Target, a DNA primase/polymerase bifunctional N-terminal domain-containing protein from Streptomyces: MLPAAQLASRPLNVKVGADFDIVVLPEEQARKAVDALAHCRPHPIGAAMARRSEWVLFLPPGSGLGAQWPTPARHFDSGTLQVPPLLTVCEEPRWVRLGNTVHGGRAYTAPLVLHPLLPLLG
Starting binder, a nanobody numbered sequentially along the chain shown: QVQLVESGGGLVQAGGSLRLSCVVSGSSSGDYFMGWYRQAPGKQRELVAAIDDDGDTEYVDSVKGRFTISKDNAKKTVYLQMNSLKPEDTADYFCNLRGYGRSREDVWGQGTQVTVSS
Every verdict on binding here comes from a computed prediction, as do the structures; nothing has been measured.

The first variant changes the starting design, which serves as the parent sequence, meaning the best design so far. In CDR2, the binder's Asp52 packs against the target's Arg97 and Leu98, and its side chain hydrogen-bonds to the backbone of Leu98. True or false: D52W would boost the binder's affinity for the target? False; predicted affinity drops sharply, and Asp52 stays. The model finds no reliable placement for Trp52. A likely reason is that tryptophan is far bulkier than aspartate and carries no charge.

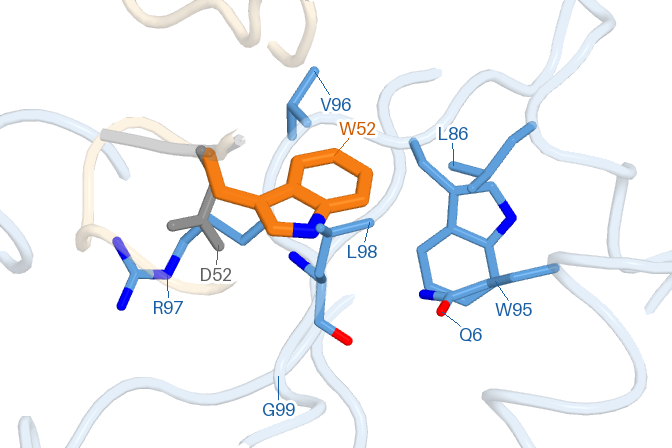
D52W laid onto the parent pose, old side chain gray, new one orange and target residues blue, including Arg97 and Leu98. The close-ups each come from a single predicted structure, whose polar contacts are dashed; some don't hold up in repeat predictions, and the text doesn't count them.

The next variant carries two mutations, F33I in CDR1 and D53N in CDR2. In the parent sequence, Phe33 packs against the target's Leu86, Trp95, Val96, Arg97 and Leu98, while Asp53 forms a salt bridge with Arg97. With respect to the target, does this variant bind more tightly than the parent sequence? Yes, it is predicted to bind more tightly, and both mutations are carried forward. Ile33 keeps a smaller greasy contact with Trp95, Val96 and Leu98, while Asn53 has no lasting contact. The gain comes despite a lost salt bridge, the contacts don't explain it, and the two mutations can't be separated.

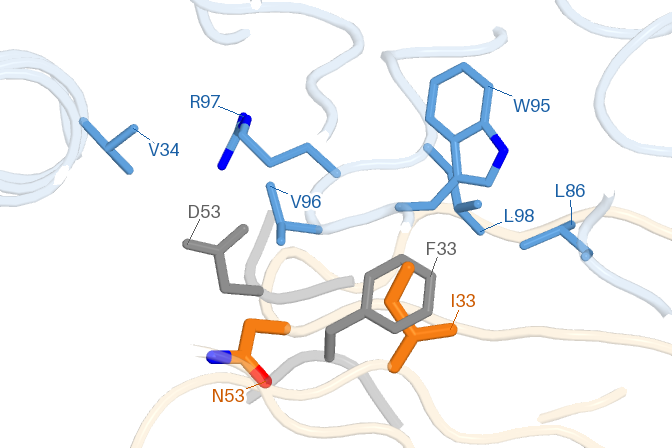
F33I and D53N beside target residues Trp95, Val96, Arg97 and Leu98.

Asp56, also in CDR2, now packs against the target's Gly99 and Asn100. How would you characterise the impact of D56G on the bound state? It is predicted to be essentially unaltered, and the parent sequence keeps Asp56. Gly56 makes only light contact with Leu98, Gly99 and Asn100, and the binder's Leu47 no longer packs against Leu87. Since glycine has no side chain to offer, the aspartate here probably contributes little.

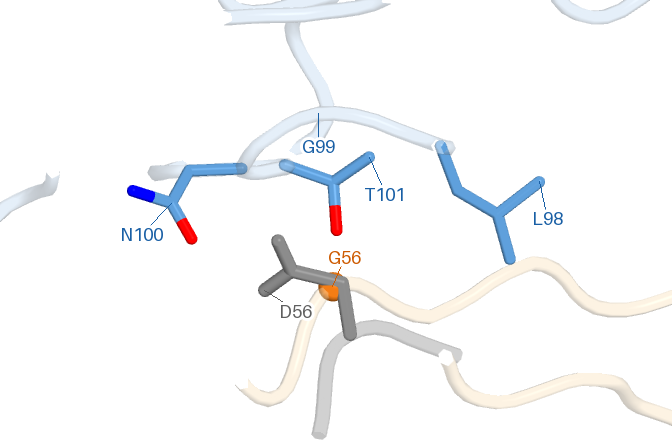
D56G beside target residues Leu98, Gly99, Asn100 and Thr101.

Back at position 52, Asp52 packs against the target's Leu98 and hydrogen-bonds through its side chain to that residue's backbone. How would D52I change the interaction with the target? It would weaken it greatly, according to the prediction, so Asp52 remains. Ile52 has no dependable modelled placement. Isoleucine is much smaller than tryptophan but equally unable to replace a charged, hydrogen-bonding side chain, which suggests that bulk is not the whole problem.

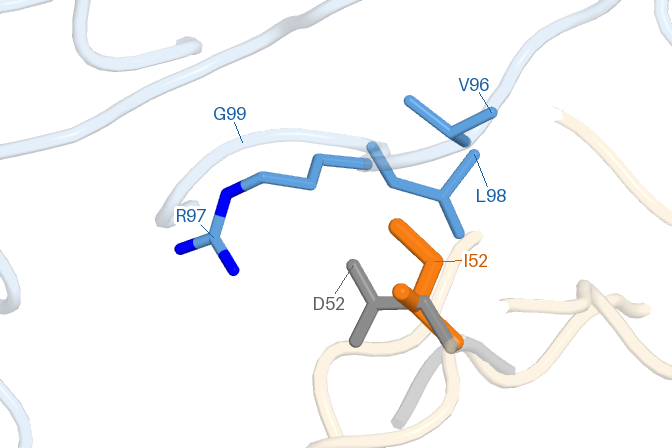
D52I laid onto the parent pose, beside target residues Val96, Arg97, Leu98 and Gly99.

Another variant pairs A50S in CDR2 with R98K in CDR3. Ala50 lightly touches the target's Leu86 and Leu98; Arg98 packs against Arg94 and hydrogen-bonds through its side chain to the backbone of Leu86. Would you classify this variant as affinity-enhancing, affinity-reducing or neutral toward the target? Affinity-reducing, by prediction, so neither mutation is kept. Ser50 has the same light contacts, and Lys98 keeps the hydrogen bond but not the packing. Elsewhere, Tyr100 loses a backbone hydrogen bond to the target's Arg31. Which mutation does the harm is unclear.

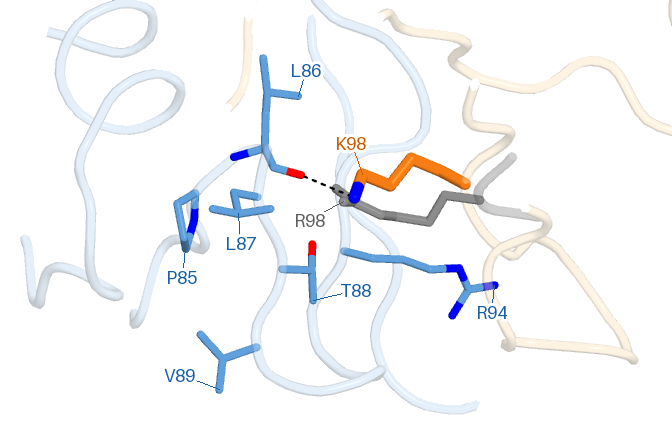
R98K beside target residues Leu86, Thr88 and Arg94.

Now D54I in CDR2 is combined with G99D in CDR3. Asp54 forms a salt bridge with the target's Arg97, and the binder's Gly99 makes a backbone hydrogen bond to Arg94. True or false: together they would boost the binder's affinity for the target? False; predicted affinity goes down, and the parent sequence stands. Ile54 packs against His43 and Arg97, while Asp99 retains only a light touch on Arg94. An uncharged isoleucine can't pair with an arginine, which may be part of the cost, though G99D could share the blame.

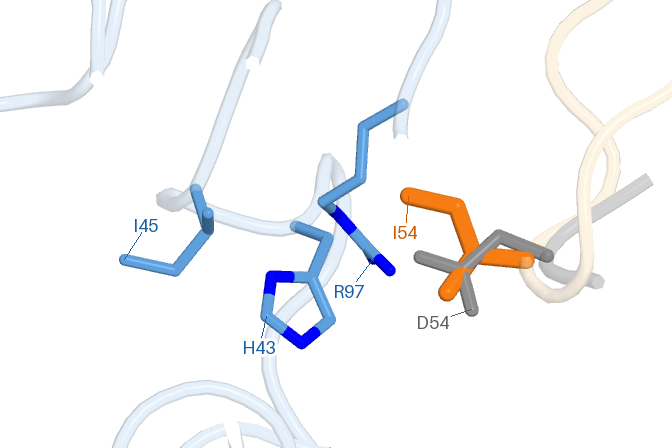
D54I beside target residues His43, Ile45 and Arg97.

In the next variant, D31I in CDR1 accompanies D56W in CDR2. The binder's Asp31 forms a salt bridge with the target's Arg31, and Asp56 packs against Gly99 and Asn100. With respect to the target, does this variant bind more tightly than the parent sequence? No; binding is predicted to be weaker, and both aspartates stay. Ile31 finds no stable partner, while Trp56 packs where Asp56 did. The binder's Asp106 gains a salt bridge with Arg94, but Gly99 loses its backbone hydrogen bond there. Losing the charge at position 31 is a plausible cause, not an isolated one.

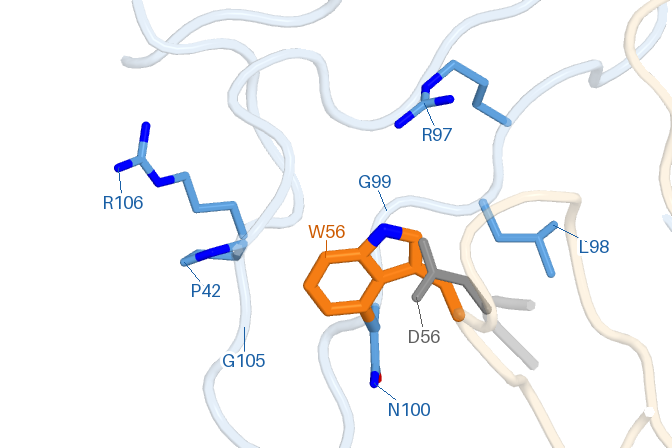
D56W beside target residues Pro42, Leu98, Gly99 and Asn100.

I33L and E58D come next, in CDR1 and CDR2. Ile33 packs against the target's Trp95, Val96 and Leu98, and Glu58 against Leu7 and Leu86. How would you characterise their joint impact on the bound state? It is predicted to be destabilised, and the parent sequence is unchanged. Leu33 touches the same three residues. Asp58 loses Leu7 but gains a salt bridge with the target's Arg106, and Asp31 gains one with Arg97. Tyr37 gives up its side-chain hydrogen bond to the backbone of Leu86. With salt bridges gained and binding still weaker, the contacts leave this result unexplained.

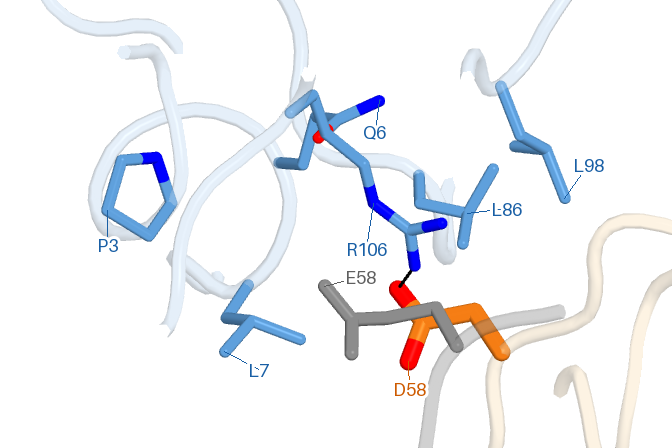
E58D beside target residues Leu7, Leu86 and Arg106.

Ala50 is now changed alone, from its light contact with the target's Leu86 and Leu98. How would A50N change the interaction with the target? It would weaken it, the prediction says, so alanine stays. Asn50 touches the same two leucines just as lightly, but its neighbors shift: Tyr37 loses its contacts with Leu86 and Leu87, and Arg98 swaps its hydrogen bond to the backbone of Leu86 for one to Cys90, ending up near the like-charged Arg94. Perhaps a larger, polar side chain fits poorly beside these leucines.

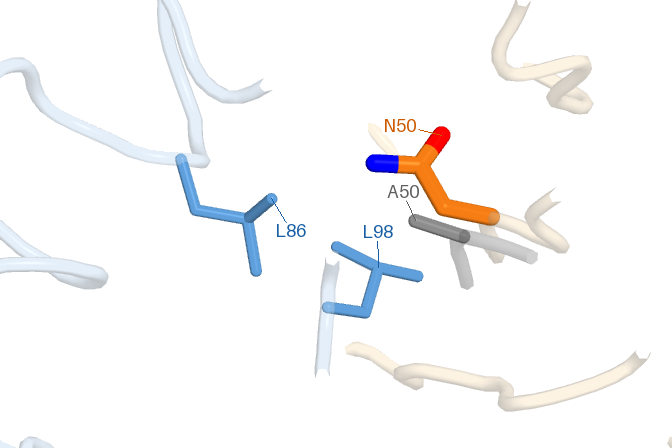
A50N beside target residues Leu86 and Leu98.

Two CDR3 mutations follow, G99Y and R104Y. Gly99 makes its backbone hydrogen bond to the target's Arg94. Arg104 forms a salt bridge with Glu92, hydrogen-bonds to the backbone of Arg52, and packs against Arg94 despite the like charge. Is the variant affinity-enhancing, affinity-reducing or neutral toward the target? The prediction is affinity-reducing, and neither mutation is adopted. Tyr99 keeps the backbone hydrogen bond, but Tyr104 settles on nothing. Tyrosine has no positive charge to pair with Glu92, a likely part of the loss, although G99Y is not ruled out.

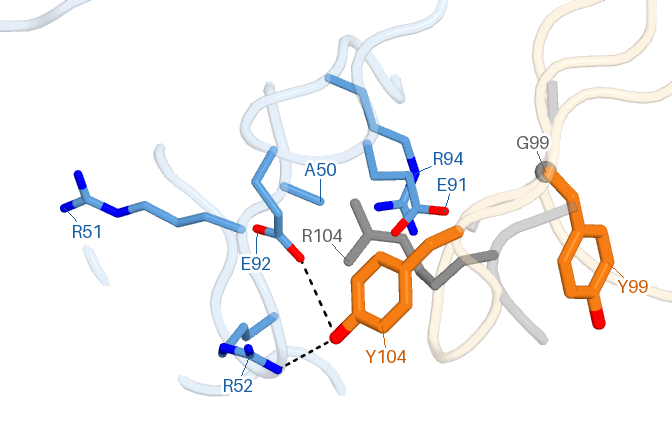
R104Y and G99Y beside target residues Arg52, Glu92 and Arg94.

A50Y and G99F put two aromatic rings into the binder at once. Ala50 grazes the target's Leu86 and Leu98, and Gly99 holds its backbone hydrogen bond to Arg94. True or false: this pair would boost the binder's affinity for the target? False; affinity is predicted to fall steeply, and the parent sequence holds. Neither new side chain can be placed with confidence. Both replace very small residues with large ones, so crowding is a reasonable guess, but the variant can't say at which position.

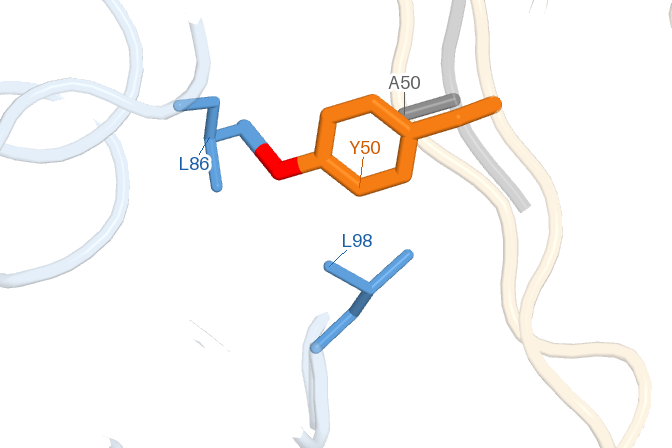
A50Y beside target residues Leu86 and Leu98.

The following variant joins E58N in CDR2 with E105Y in CDR3. Glu58 packs against the target's Leu7 and Leu86, and Glu105 makes a backbone hydrogen bond to Arg94. With respect to the target, does it bind more tightly than the parent sequence? Yes, tighter binding is predicted, and both mutations are carried forward. Asn58 still packs against Leu7 and now hydrogen-bonds to Gln6 and to the backbone of Pro3. Tyr105 keeps the backbone hydrogen bond. The new polar contacts of Asn58 may help, but the share owed to E105Y is unknown.

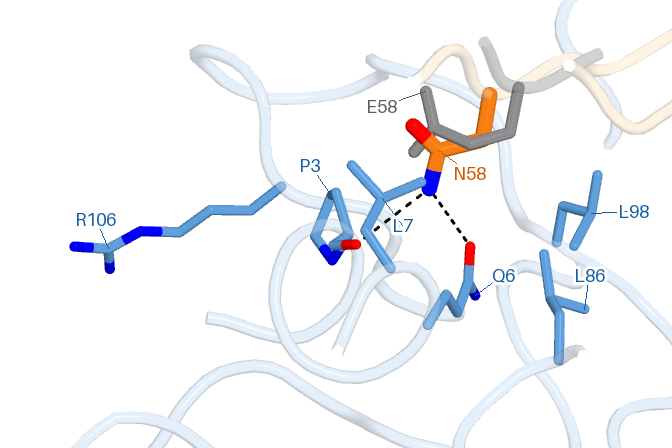
E58N beside target residues Pro3, Gln6, Leu7 and Leu86.

Asp56 is tested again, now packing against the target's Gly99 and Asn100 and hydrogen-bonding through its side chain to the backbone of Asn100. How would you characterise the impact of D56N on the bound state? The prediction leaves it about the same, and aspartate is retained. Asn56 keeps the packing without the hydrogen bond, and Asp54 adds a contact with His43. As with glycine, little seems to depend on a negative charge here.

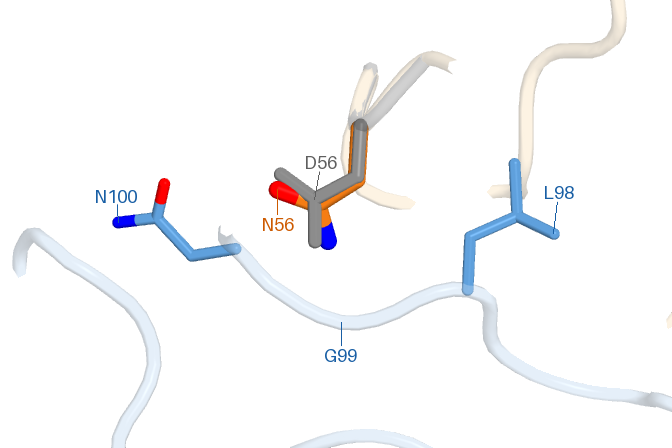
D56N beside target residues Leu98, Gly99 and Asn100.

Position 98 also returns, this time alone. Arg98 hydrogen-bonds through its side chain to the backbone of the target's Thr88 and sits close to Arg94, another positive charge. How would R98K change the interaction with the target? It would strengthen it, by prediction, and Lys98 joins the parent sequence. Lysine keeps the hydrogen bond to Thr88, and the close approach to Arg94 is gone. Easing that repulsion is a plausible reason.

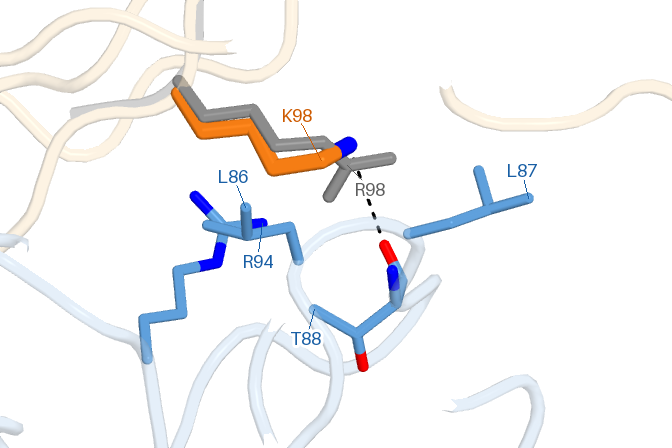
R98K beside target residues Leu86, Leu87, Thr88 and Arg94.

G99F and G101S replace two CDR3 glycines. The binder's Gly99 makes the backbone hydrogen bond to the target's Arg94, and Gly101 lightly touches Glu27 and Arg31. Would you call the variant affinity-enhancing, affinity-reducing or neutral toward the target? Strongly affinity-reducing, the prediction says, so both glycines stay. Phe99 keeps the backbone hydrogen bond and Ser101 the light touch, but Tyr100 loses its hydrogen bond to Glu92, and Arg104 its salt bridge with Glu91. Added bulk may disturb the loop, though the two mutations remain entangled.

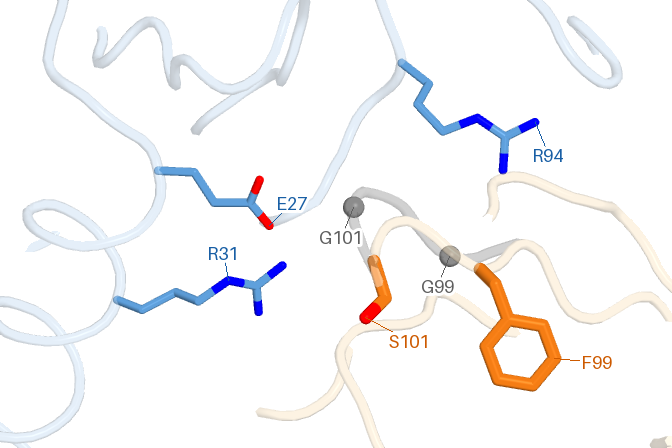
G99F and G101S beside target residues Glu27, Arg31 and Arg94.

I33L reappears, now with Y105G. Ile33 packs against the target's Leu86, Trp95, Val96 and Leu98; Tyr105 makes a backbone hydrogen bond to Arg94. True or false: this variant would boost the binder's affinity for the target? False; a large drop in affinity is predicted, and the parent sequence is kept. Leu33 reaches only Trp95 and Leu98, Gly105 has no stable contact, and Asp31 no longer packs against Trp55 and Val96. Leucine is as greasy as isoleucine, so polarity can't explain the loss, and the variant doesn't show which mutation matters more.

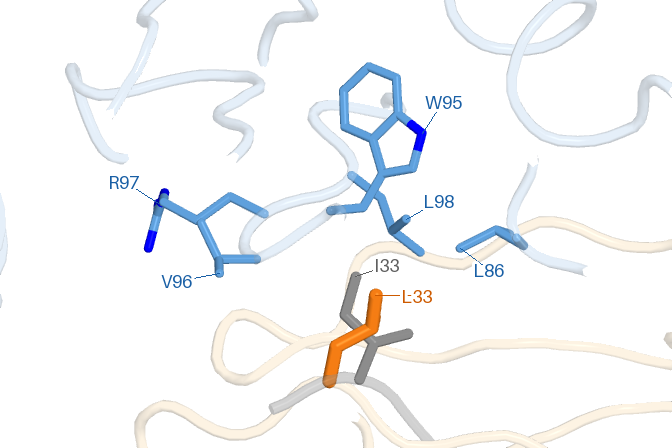
I33L beside target residues Leu86, Trp95, Val96 and Leu98.

Asp52 still packs against the target's Arg97 and Leu98 and hydrogen-bonds to the backbone of Leu98. With respect to the target, does the D52Y variant of the binder bind more tightly than the parent sequence? No; binding is predicted to be far weaker, and Asp52 stays. Tyr52 has no trustworthy placement. Tyrosine can form hydrogen bonds, so polarity alone doesn't seem to suffice; it lacks aspartate's small size and negative charge.

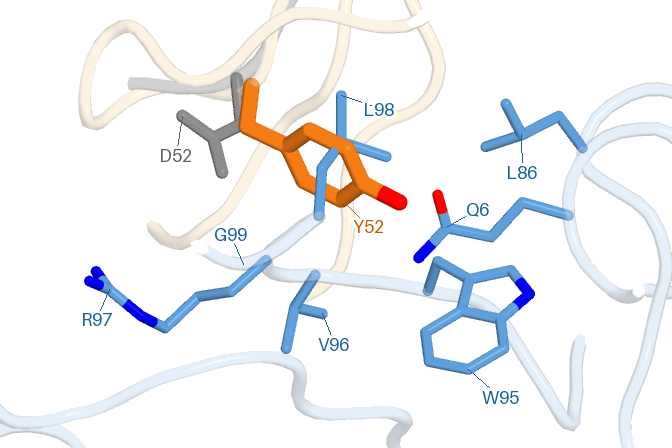
D52Y laid onto the parent pose, beside target residues Arg97, Leu98 and Gly99.

Tyr100, in CDR3, packs against the target's Glu27, Ala50, Arg51 and Val96. Its side chain hydrogen-bonds to Glu92 and to the backbones of Arg52 and Ser53, and its own backbone bonds to Arg31. How would you characterise the impact of Y100W on the bound state? It is predicted to be practically unaltered, and tyrosine stays. Trp100 still packs against Ala50, Arg51 and Val96, adds Glu92 and Arg94, and hydrogen-bonds to Glu27 instead of Glu92. Another large aromatic ring seems to serve about as well.

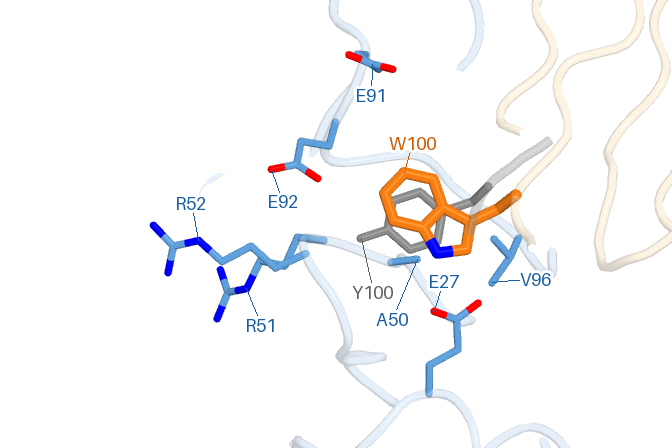
Y100W beside target residues Glu27, Arg51, Glu92 and Val96.

The last variant combines A50M and D52W. Ala50 lightly touches the target's Leu86 and Leu98, while Asp52 packs against Arg97 and Leu98 and hydrogen-bonds to the backbone of Leu98. How would the pair change the interaction with the target? It would weaken it severely, by prediction, and neither is kept. Neither side chain has a reliable placement. Loss of Asp52 is probably enough to account for this, since D52W alone does similar harm; the effect of A50M stays hidden.

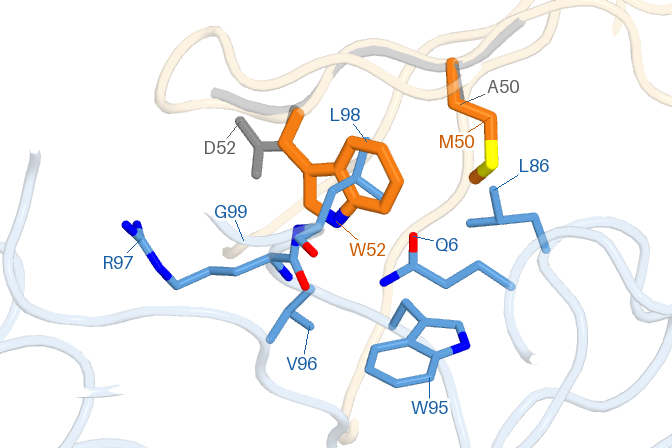
D52W and A50M laid onto the parent pose, beside target residues Leu86, Arg97 and Leu98.

The best design overall is therefore the parent sequence left after this last variant, with F33I, D53N, E58N, R98K and E105Y. It is predicted to bind far better than the starting design.
Final binder: QVQLVESGGGLVQAGGSLRLSCVVSGSSSGDYIMGWYRQAPGKQRELVAAIDNDGDTNYVDSVKGRFTISKDNAKKTVYLQMNSLKPEDTADYFCNLKGYGRSRYDVWGQGTQVTVSS

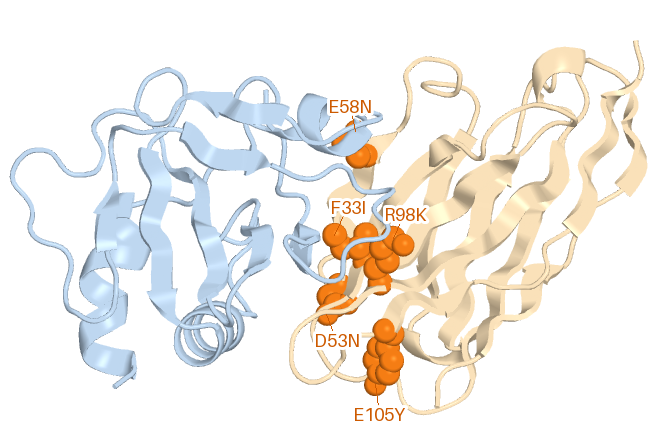
The whole final complex, target pale blue and binder pale orange, with side chains that differ from the start as orange spheres.

What, then, does this target want from a binder? The predictions most clearly favor a small, acidic side chain at position 52, against Arg97 and Leu98: tryptophan, isoleucine and tyrosine all fail badly there. Position 50 favors a small alanine beside Leu86 and Leu98; asparagine alone is worse, and the other replacements are tested only in company.

Around the target's arginines, charge seems to count. Aspartates at 31 and 54 can pair with Arg31 and Arg97, and Arg104 with Glu91 and Glu92, though each is replaced only alongside another mutation. At 98, lysine is favored over arginine in the later parent sequence, near Arg94.

Position 33 does well with isoleucine against the greasy patch of Trp95, Val96 and Leu98, and 58 with asparagine near Pro3 and Gln6, but both arrive in pairs. Position 100 favors a large aromatic, tyrosine or tryptophan alike. Position 56 is tolerant: glycine and asparagine match aspartate.

What to avoid, on these predictions, is a bulky or greasy replacement for Asp52 above all. Side chains at Gly99 deserve caution too: every variant with one is worse, though never tested alone.